User: The target is a DUF1540 domain-containing protein from Terrisporobacter.

Target sequence: MDTSLRCDATRCIHNNSNYCYAGRISIDGSLADDIDDTYCSTFKEKDYQQFTSSIYGENKLDPTTIQNIKCDAIKCSHNVNKYCTASKIKINSGNASCDMFVEK

Starting minibinder sequence: SMAHFSREELIREAERLLERAERLARELAQSKKKVKGRGFRAHQLDIIIKLLRVIIDVLRRGMKVDLAEVARILENQIEMLDDIEEAINQ

Modelled complex:
Amino acid sequence: MDTSLRCDATRCIHNNSNYCYAGRISIDGSLADDIDDTYCSTFKEKDYQQFTSSIYGENKLDPTTIQNIKCDAIKCSHNVNKYCTASKIKINSGNASCDMFVEK
Amino acid sequence: SMAHFSREELIREAERLLERAERLARELAQSKKKVKGRGFRAHQLDIIIKLLRVIIDVLRRGMKVDLAEVARILENQIEMLDDIEEAINQ
């Protein structure tokens, strides 16, 4: 089992004992000159998720996130190794196609 | 401590914090000096702003909530905003 990812951001909802359980993560910083210019954009502070769950109850499940979607549209500019880097995804009603597709 | 704040006092505090968070987001976006962790700080502020907007909406609607828990959450946001402001001002 590859366990090369450790995470000290213990306020992230995905963190458990310094391991990440998001399934997939995104590290932003295309213009980064040093470590401090990068960040995990999958980070989600616990209070946001915990508060919304307490108010809306268990019937407010978290929807599938972009990180949970495997995308085989490798010609899309948002595709990196079959993961989507778009900030939002919309699946249309026509052919259940992805409206965010942009050819490279 | 905000542990005994009324619903109305919590709304006012959350509104004050929202204004502070939005101001810090503008300052961060406009700052020309190197801010350590700029991207992450902007991401933190986005989450804080969204949370505060939900809290204010919930409180104003009179929805049943644990006011002591809201107070604890607001105190956590204050601590984070203090850290972000320090990072911006370094």

Advisor: All structures and binding outcomes here are predictions drawn from modeled interfaces, not measurements.

User: With the starting binder as the baseline, what happens if His43 goes to Glu and Arg72 to Ile?

Advisor: Predicted affinity falls. His43, in the binder's second helix, rests against the target's Tyr39, Ser41 and Phe43 and hydrogen-bonds to the Phe43 backbone. Arg72, in the third helix, has no consistent contact. The variant cannot be placed reliably on the target. Losing the histidine ring is a plausible cause, though the two substitutions are not separated.

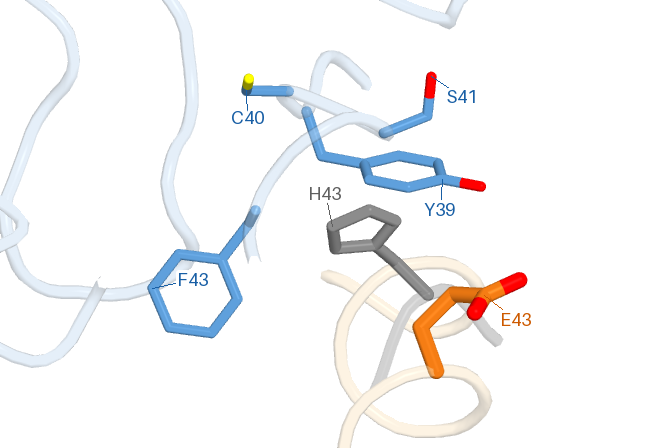
His43 to Glu near target Tyr39, Ser41 and Phe43, with the old side chain gray, the new one orange and target residues blue. Only one of the repeated predictions is pictured each time, with dashes for its possible hydrogen bonds; the text counts only contacts that most of the models share.

User: What about Val54 to Ile?

Advisor: Predicted binding is about the same. In the second helix, valine touches target Phe51, and the slightly larger isoleucine also reaches Tyr48. The added contact brings no clear benefit, so Val54 stays.

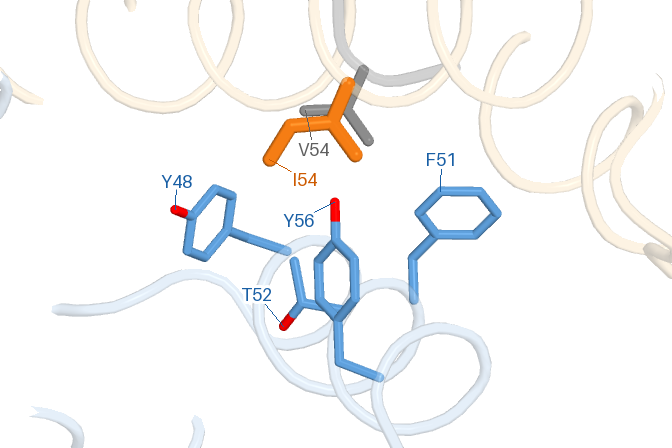
Val54 to Ile beside target Tyr48, Phe51 and Thr52.

User: Suppose Lys34 goes to Tyr, Phe40 to Leu and His43 to Gly.

Advisor: The combination is predicted to weaken binding, and its position on the target is uncertain. It removes a salt bridge from the binder's loop residue Lys34 to target Asp34, along with two second-helix rings that lie against target Tyr39 and Phe43. Any of these losses could contribute.

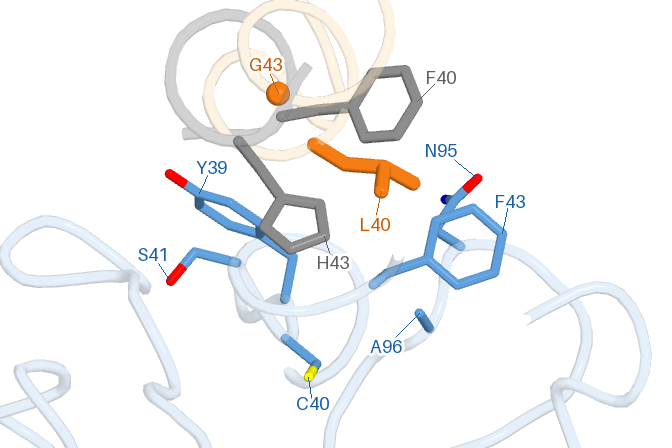
Phe40 to Leu and His43 to Gly around target Tyr39, Ser41 and Phe43.

User: And Lys34 to Met with Leu51 to Gln?

Advisor: Predicted binding is weaker, with no dependable bound arrangement. Methionine lacks the charge to pair with target Asp34. Leu51, in the second helix, nestles against target Asp47, Tyr48 and Phe51, where a polar amide may suit the aromatic surface poorly. Either substitution could be responsible.

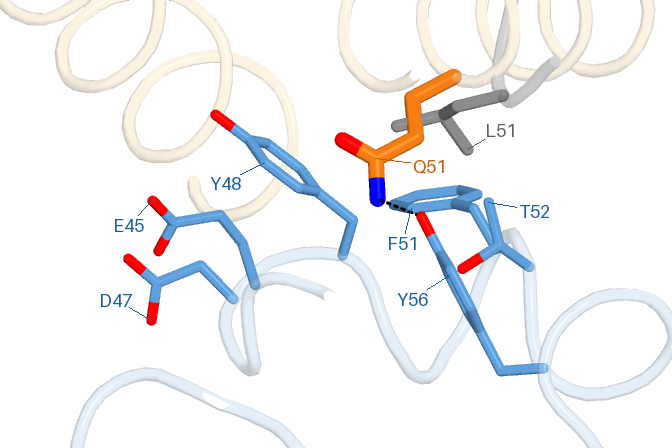
Leu51 to Gln among target Asp47, Tyr48 and Phe51.

User: How does His43 to Lys fare with Val54 to Phe?

Advisor: The pair is predicted to destabilize the complex. Lysine replaces the ring beside target Tyr39 and Phe43 with a flexible charged chain, while phenylalanine may be too bulky next to target Phe51. Without a trustworthy placement, both explanations are tentative.

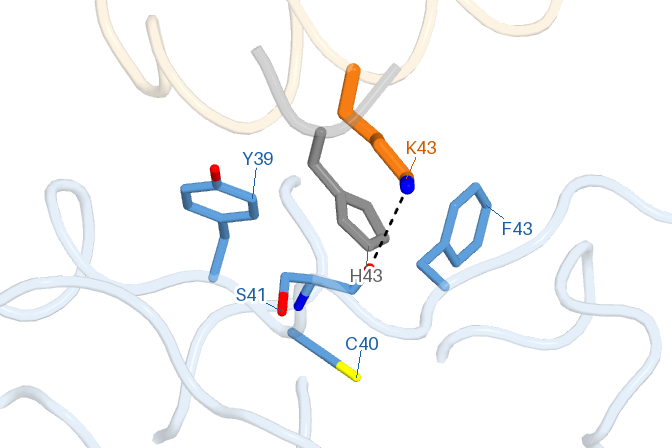
His43 to Lys next to target Tyr39, Ser41 and Phe43.

User: What does Phe40 to Leu do alone?

Advisor: Predicted affinity drops, and the binder no longer docks convincingly. Leucine is still hydrophobic, so the surface formed by target Tyr39 and Phe43 seems to need the breadth and flatness of a ring.

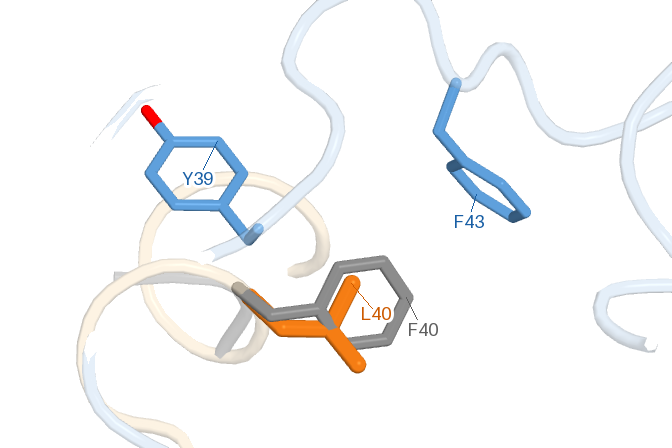
Phe40 to Leu near target Tyr39 and Phe43, with the variant overlaid on the earlier design's pose.

User: And Phe40 to Arg?

Advisor: This is predicted to weaken binding, leaving the bound arrangement unclear. Arginine can stack against aromatic rings, but its charge and flexibility apparently make it a poor substitute beside target Tyr39 and Phe43. The baseline is still the starting binder.

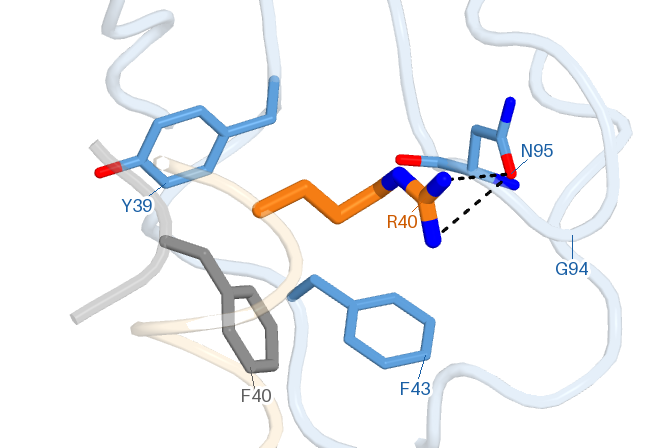
Phe40 to Arg with target Tyr39, Phe43, Gly94 and Asn95.

User: What happens with Leu51 to Val?

Advisor: Predicted affinity hardly moves, although the contacts shift. Valine keeps target Tyr48 and picks up Thr52, but loses Asp47 and Phe51. The binder's Gln77 switches its hydrogen bond from target Asp47 to Tyr48, while binder His43 and Ile73 lose their packing against target Phe43 and Asp47, respectively. The gains may offset the losses, and Leu51 is retained.

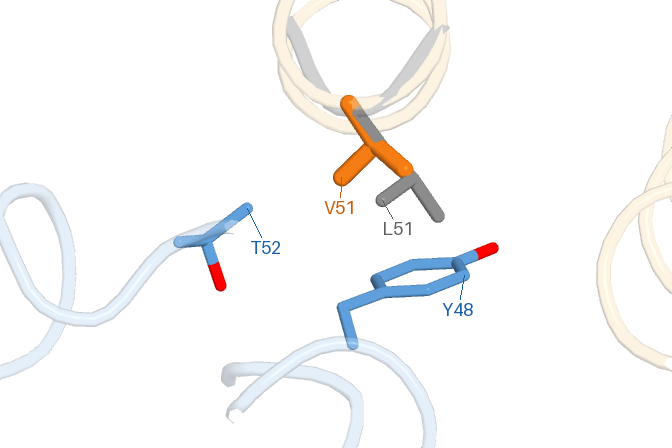
Leu51 to Val near target Tyr48 and Thr52, with the old binder overlaid on the new pose.

User: Next is a design with Gln44 to Leu, Ile47 to Gln and Asp83 to Glu.

Advisor: Predicted affinity rises sharply, and this becomes the baseline. In the second helix, Leu44 lies against target Glu45, where glutamine had no lasting contact. Ile47 only touched target Phe43, whereas Gln47 hydrogen-bonds to the backbone of Phe43 and Glu45 and rests against Tyr48. An amide suits exposed backbone groups that a hydrocarbon cannot satisfy.

In the third helix, Glu83 forms a salt bridge with target Arg11 that the shorter aspartate did not. Elsewhere, binder Arg41 and Asn76 gain hydrogen bonds to target Asn95 and Glu45, respectively. Binder Gln77 loses its bond to target Asp47, and binder Glu69 comes close to that same negative charge. No single substitution can be credited.

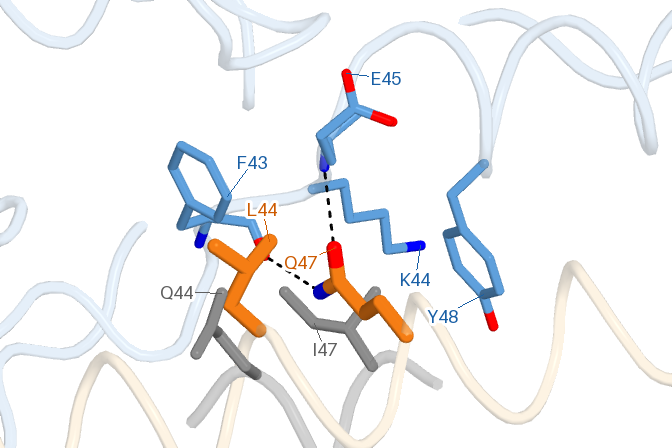
Ile47 to Gln and Gln44 to Leu along target Phe43, Lys44, Glu45 and Tyr48.

User: From there, what about Phe40 to Leu, Ile55 to Tyr and Arg72 to Met?

Advisor: Predicted binding is far weaker, with no reliable docking. In this baseline, Phe40 contacts target Asn95 and Ala96 as well as Tyr39 and Phe43, and Arg72 forms a salt bridge with target Asp47. The design gives up that ring and that charge, and may crowd target Phe51, which second-helix Ile55 touches. Leucine at 40 was unfavorable alone, but its share here is unknown.

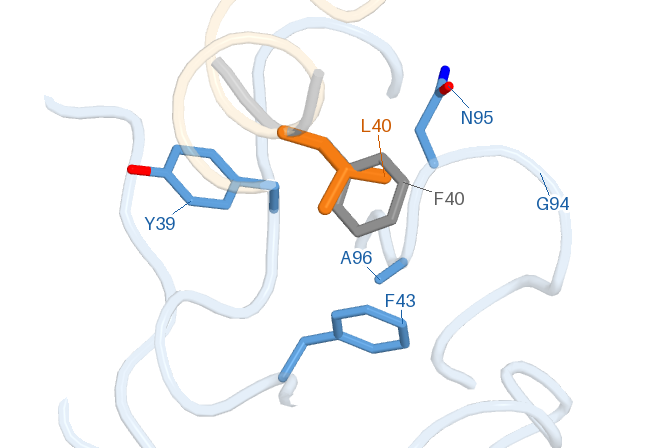
Phe40 to Leu amid target Tyr39, Phe43, Asn95 and Ala96.

User: Does Leu17 to Val change anything?

Advisor: Predicted binding is essentially unchanged. The position is in the binder's first helix, and neither side chain makes steady contact with the target. Leu17 stays.

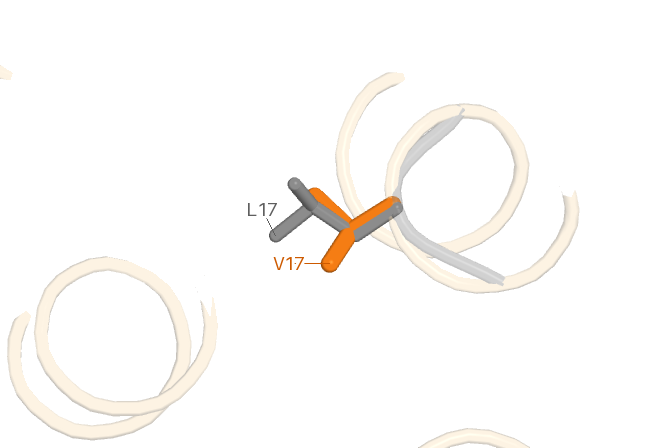
Leu17 to Val, with no target residue near enough to draw.

User: What about His43 to Trp, Leu51 to Arg and Val58 to Phe?

Advisor: Together they are predicted to destabilize the complex severely, and no clear binding arrangement emerges. His43 now hydrogen-bonds to the backbone of both target Ser41 and Phe43, a fit that bulky tryptophan may not reproduce. Arginine brings charge to the aromatic patch of target Tyr48 and Phe51, and phenylalanine enlarges a second-helix contact with Phe51. Their separate effects are unresolved.

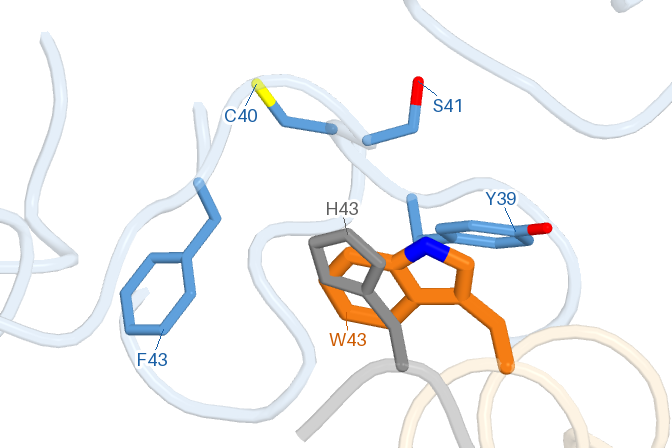
His43 to Trp beside target Tyr39, Ser41 and Phe43.

User: And His4 to Gly with Arg41 to Lys?

Advisor: Predicted binding is much stronger, and both substitutions enter the baseline. Position 4, in the binder's N-terminal loop, has no steady target contact either way. In the second helix, Lys41 hydrogen-bonds to target Asn95 just as arginine did. Binder Lys34 gains a salt bridge with target Asp37, but the contacts do not explain so large a change.

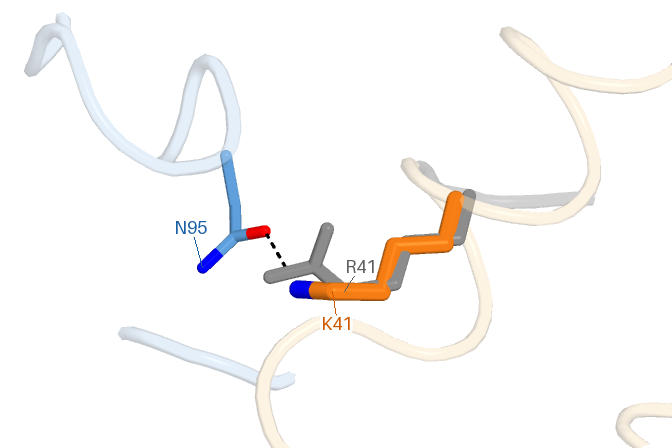
Arg41 to Lys beside target Asn95.

User: What does Val58 to Met do?

Advisor: It is predicted to strengthen binding and is carried forward. In the current baseline, Val58 no longer touches the target consistently. Methionine reaches target Phe51, probably because its longer, flexible nonpolar chain can settle against the ring. The gain comes despite binder Val54 losing contact with target Thr52.

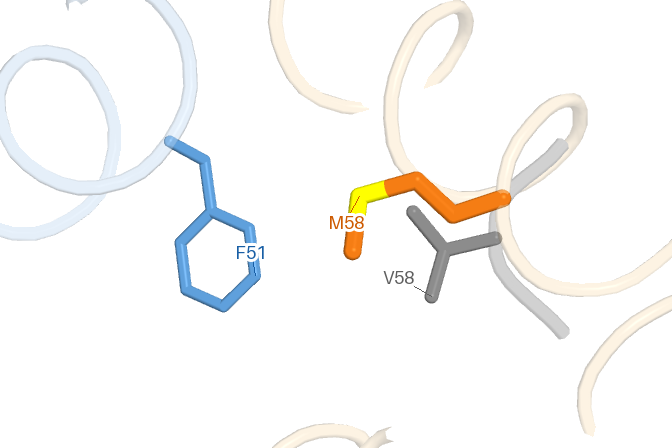
Val58 to Met beside target Phe51.

User: How about Phe40 to Tyr?

Advisor: Predicted affinity holds about level. Tyrosine keeps the contacts with target Tyr39, Phe43, Asn95 and Ala96, supporting the idea that the ring is what matters. Its hydroxyl adds no evident advantage, so Phe40 remains.

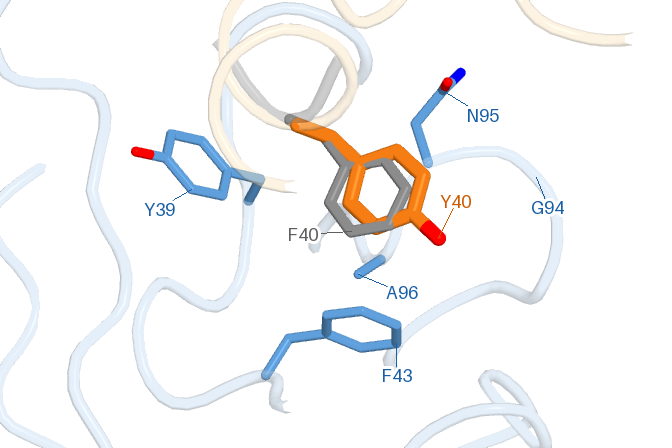
Phe40 to Tyr among target Tyr39, Phe43, Asn95 and Ala96.

User: And Phe40 to Asn with Glu83 to Val?

Advisor: Predicted affinity falls steeply, so the baseline stands. Asn40 still touches target Tyr39 and Asn95 and adds a hydrogen bond to the Asn95 backbone, but loses Phe43 and Ala96. Val83 cannot form the salt bridge with target Arg11, and binder Met80 also loses contact with that arginine. Binder Glu69 is no longer close to target Asp47, but neither that nor the new hydrogen bond appears to compensate. Both substitutions may contribute.

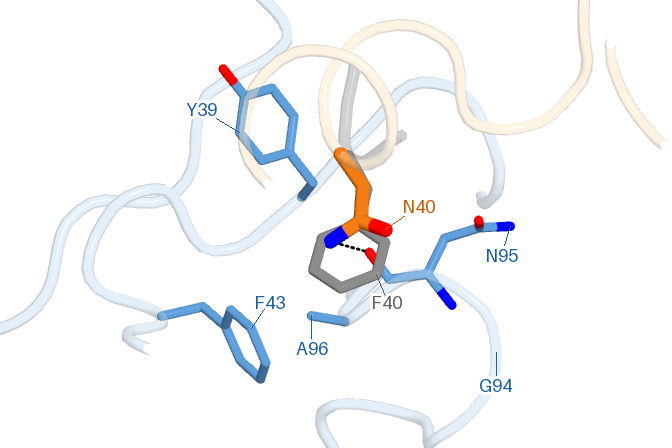
Phe40 to Asn among target Tyr39, Phe43, Asn95 and Ala96.

User: Which design is best overall?

Advisor: It is the one combining His4 to Gly, Arg41 to Lys, Gln44 to Leu, Ile47 to Gln, Val58 to Met and Asp83 to Glu. Its interface is modeled with confidence, and its predicted binding is far stronger than the starting binder's.

Final sequence: SMAGFSREELIREAERLLERAERLARELAQSKKKVKGRGFKAHLLDQIIKLLRVIIDMLRRGMKVDLAEVARILENQIEMLDEIEEAINQ

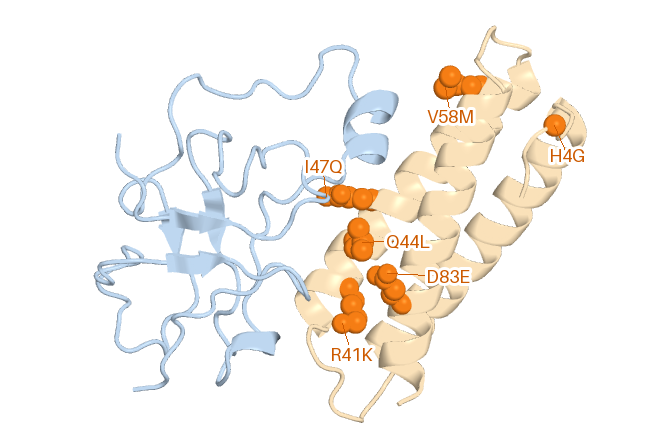
The final complex, with the target pale blue, the binder pale orange and side chains that differ from the start shown as orange spheres.

User: What does this target want from a binder?

Advisor: The predictions favor an aromatic ring, Phe or Tyr, at binder position 40, against target Tyr39 and Phe43. Beside it, His43 and Gln47 hydrogen-bond to the target's backbone and Leu44 lies against Glu45, though none of these was varied alone. Target Phe51 suits nonpolar partners, namely the binder's Leu51, Ile73 and the long-reaching Met58. Valine at 51 and isoleucine at 54 are tolerated.

Polar contacts complete the modeled interface. Binder Lys34, Arg72 and Glu83 pair with target Asp34, Asp47 and Arg11, respectively. Binder Lys41 hydrogen-bonds to target Asn95, and binder Asn76 to target Glu45 and Asp47.

The clearest thing to avoid is losing the ring at 40. The predictions also disfavor designs that replace His43, put polar or charged side chains at 51, add bulky aromatics at 54, 55 or 58, or remove the salt bridges, though that evidence comes only from combined substitutions.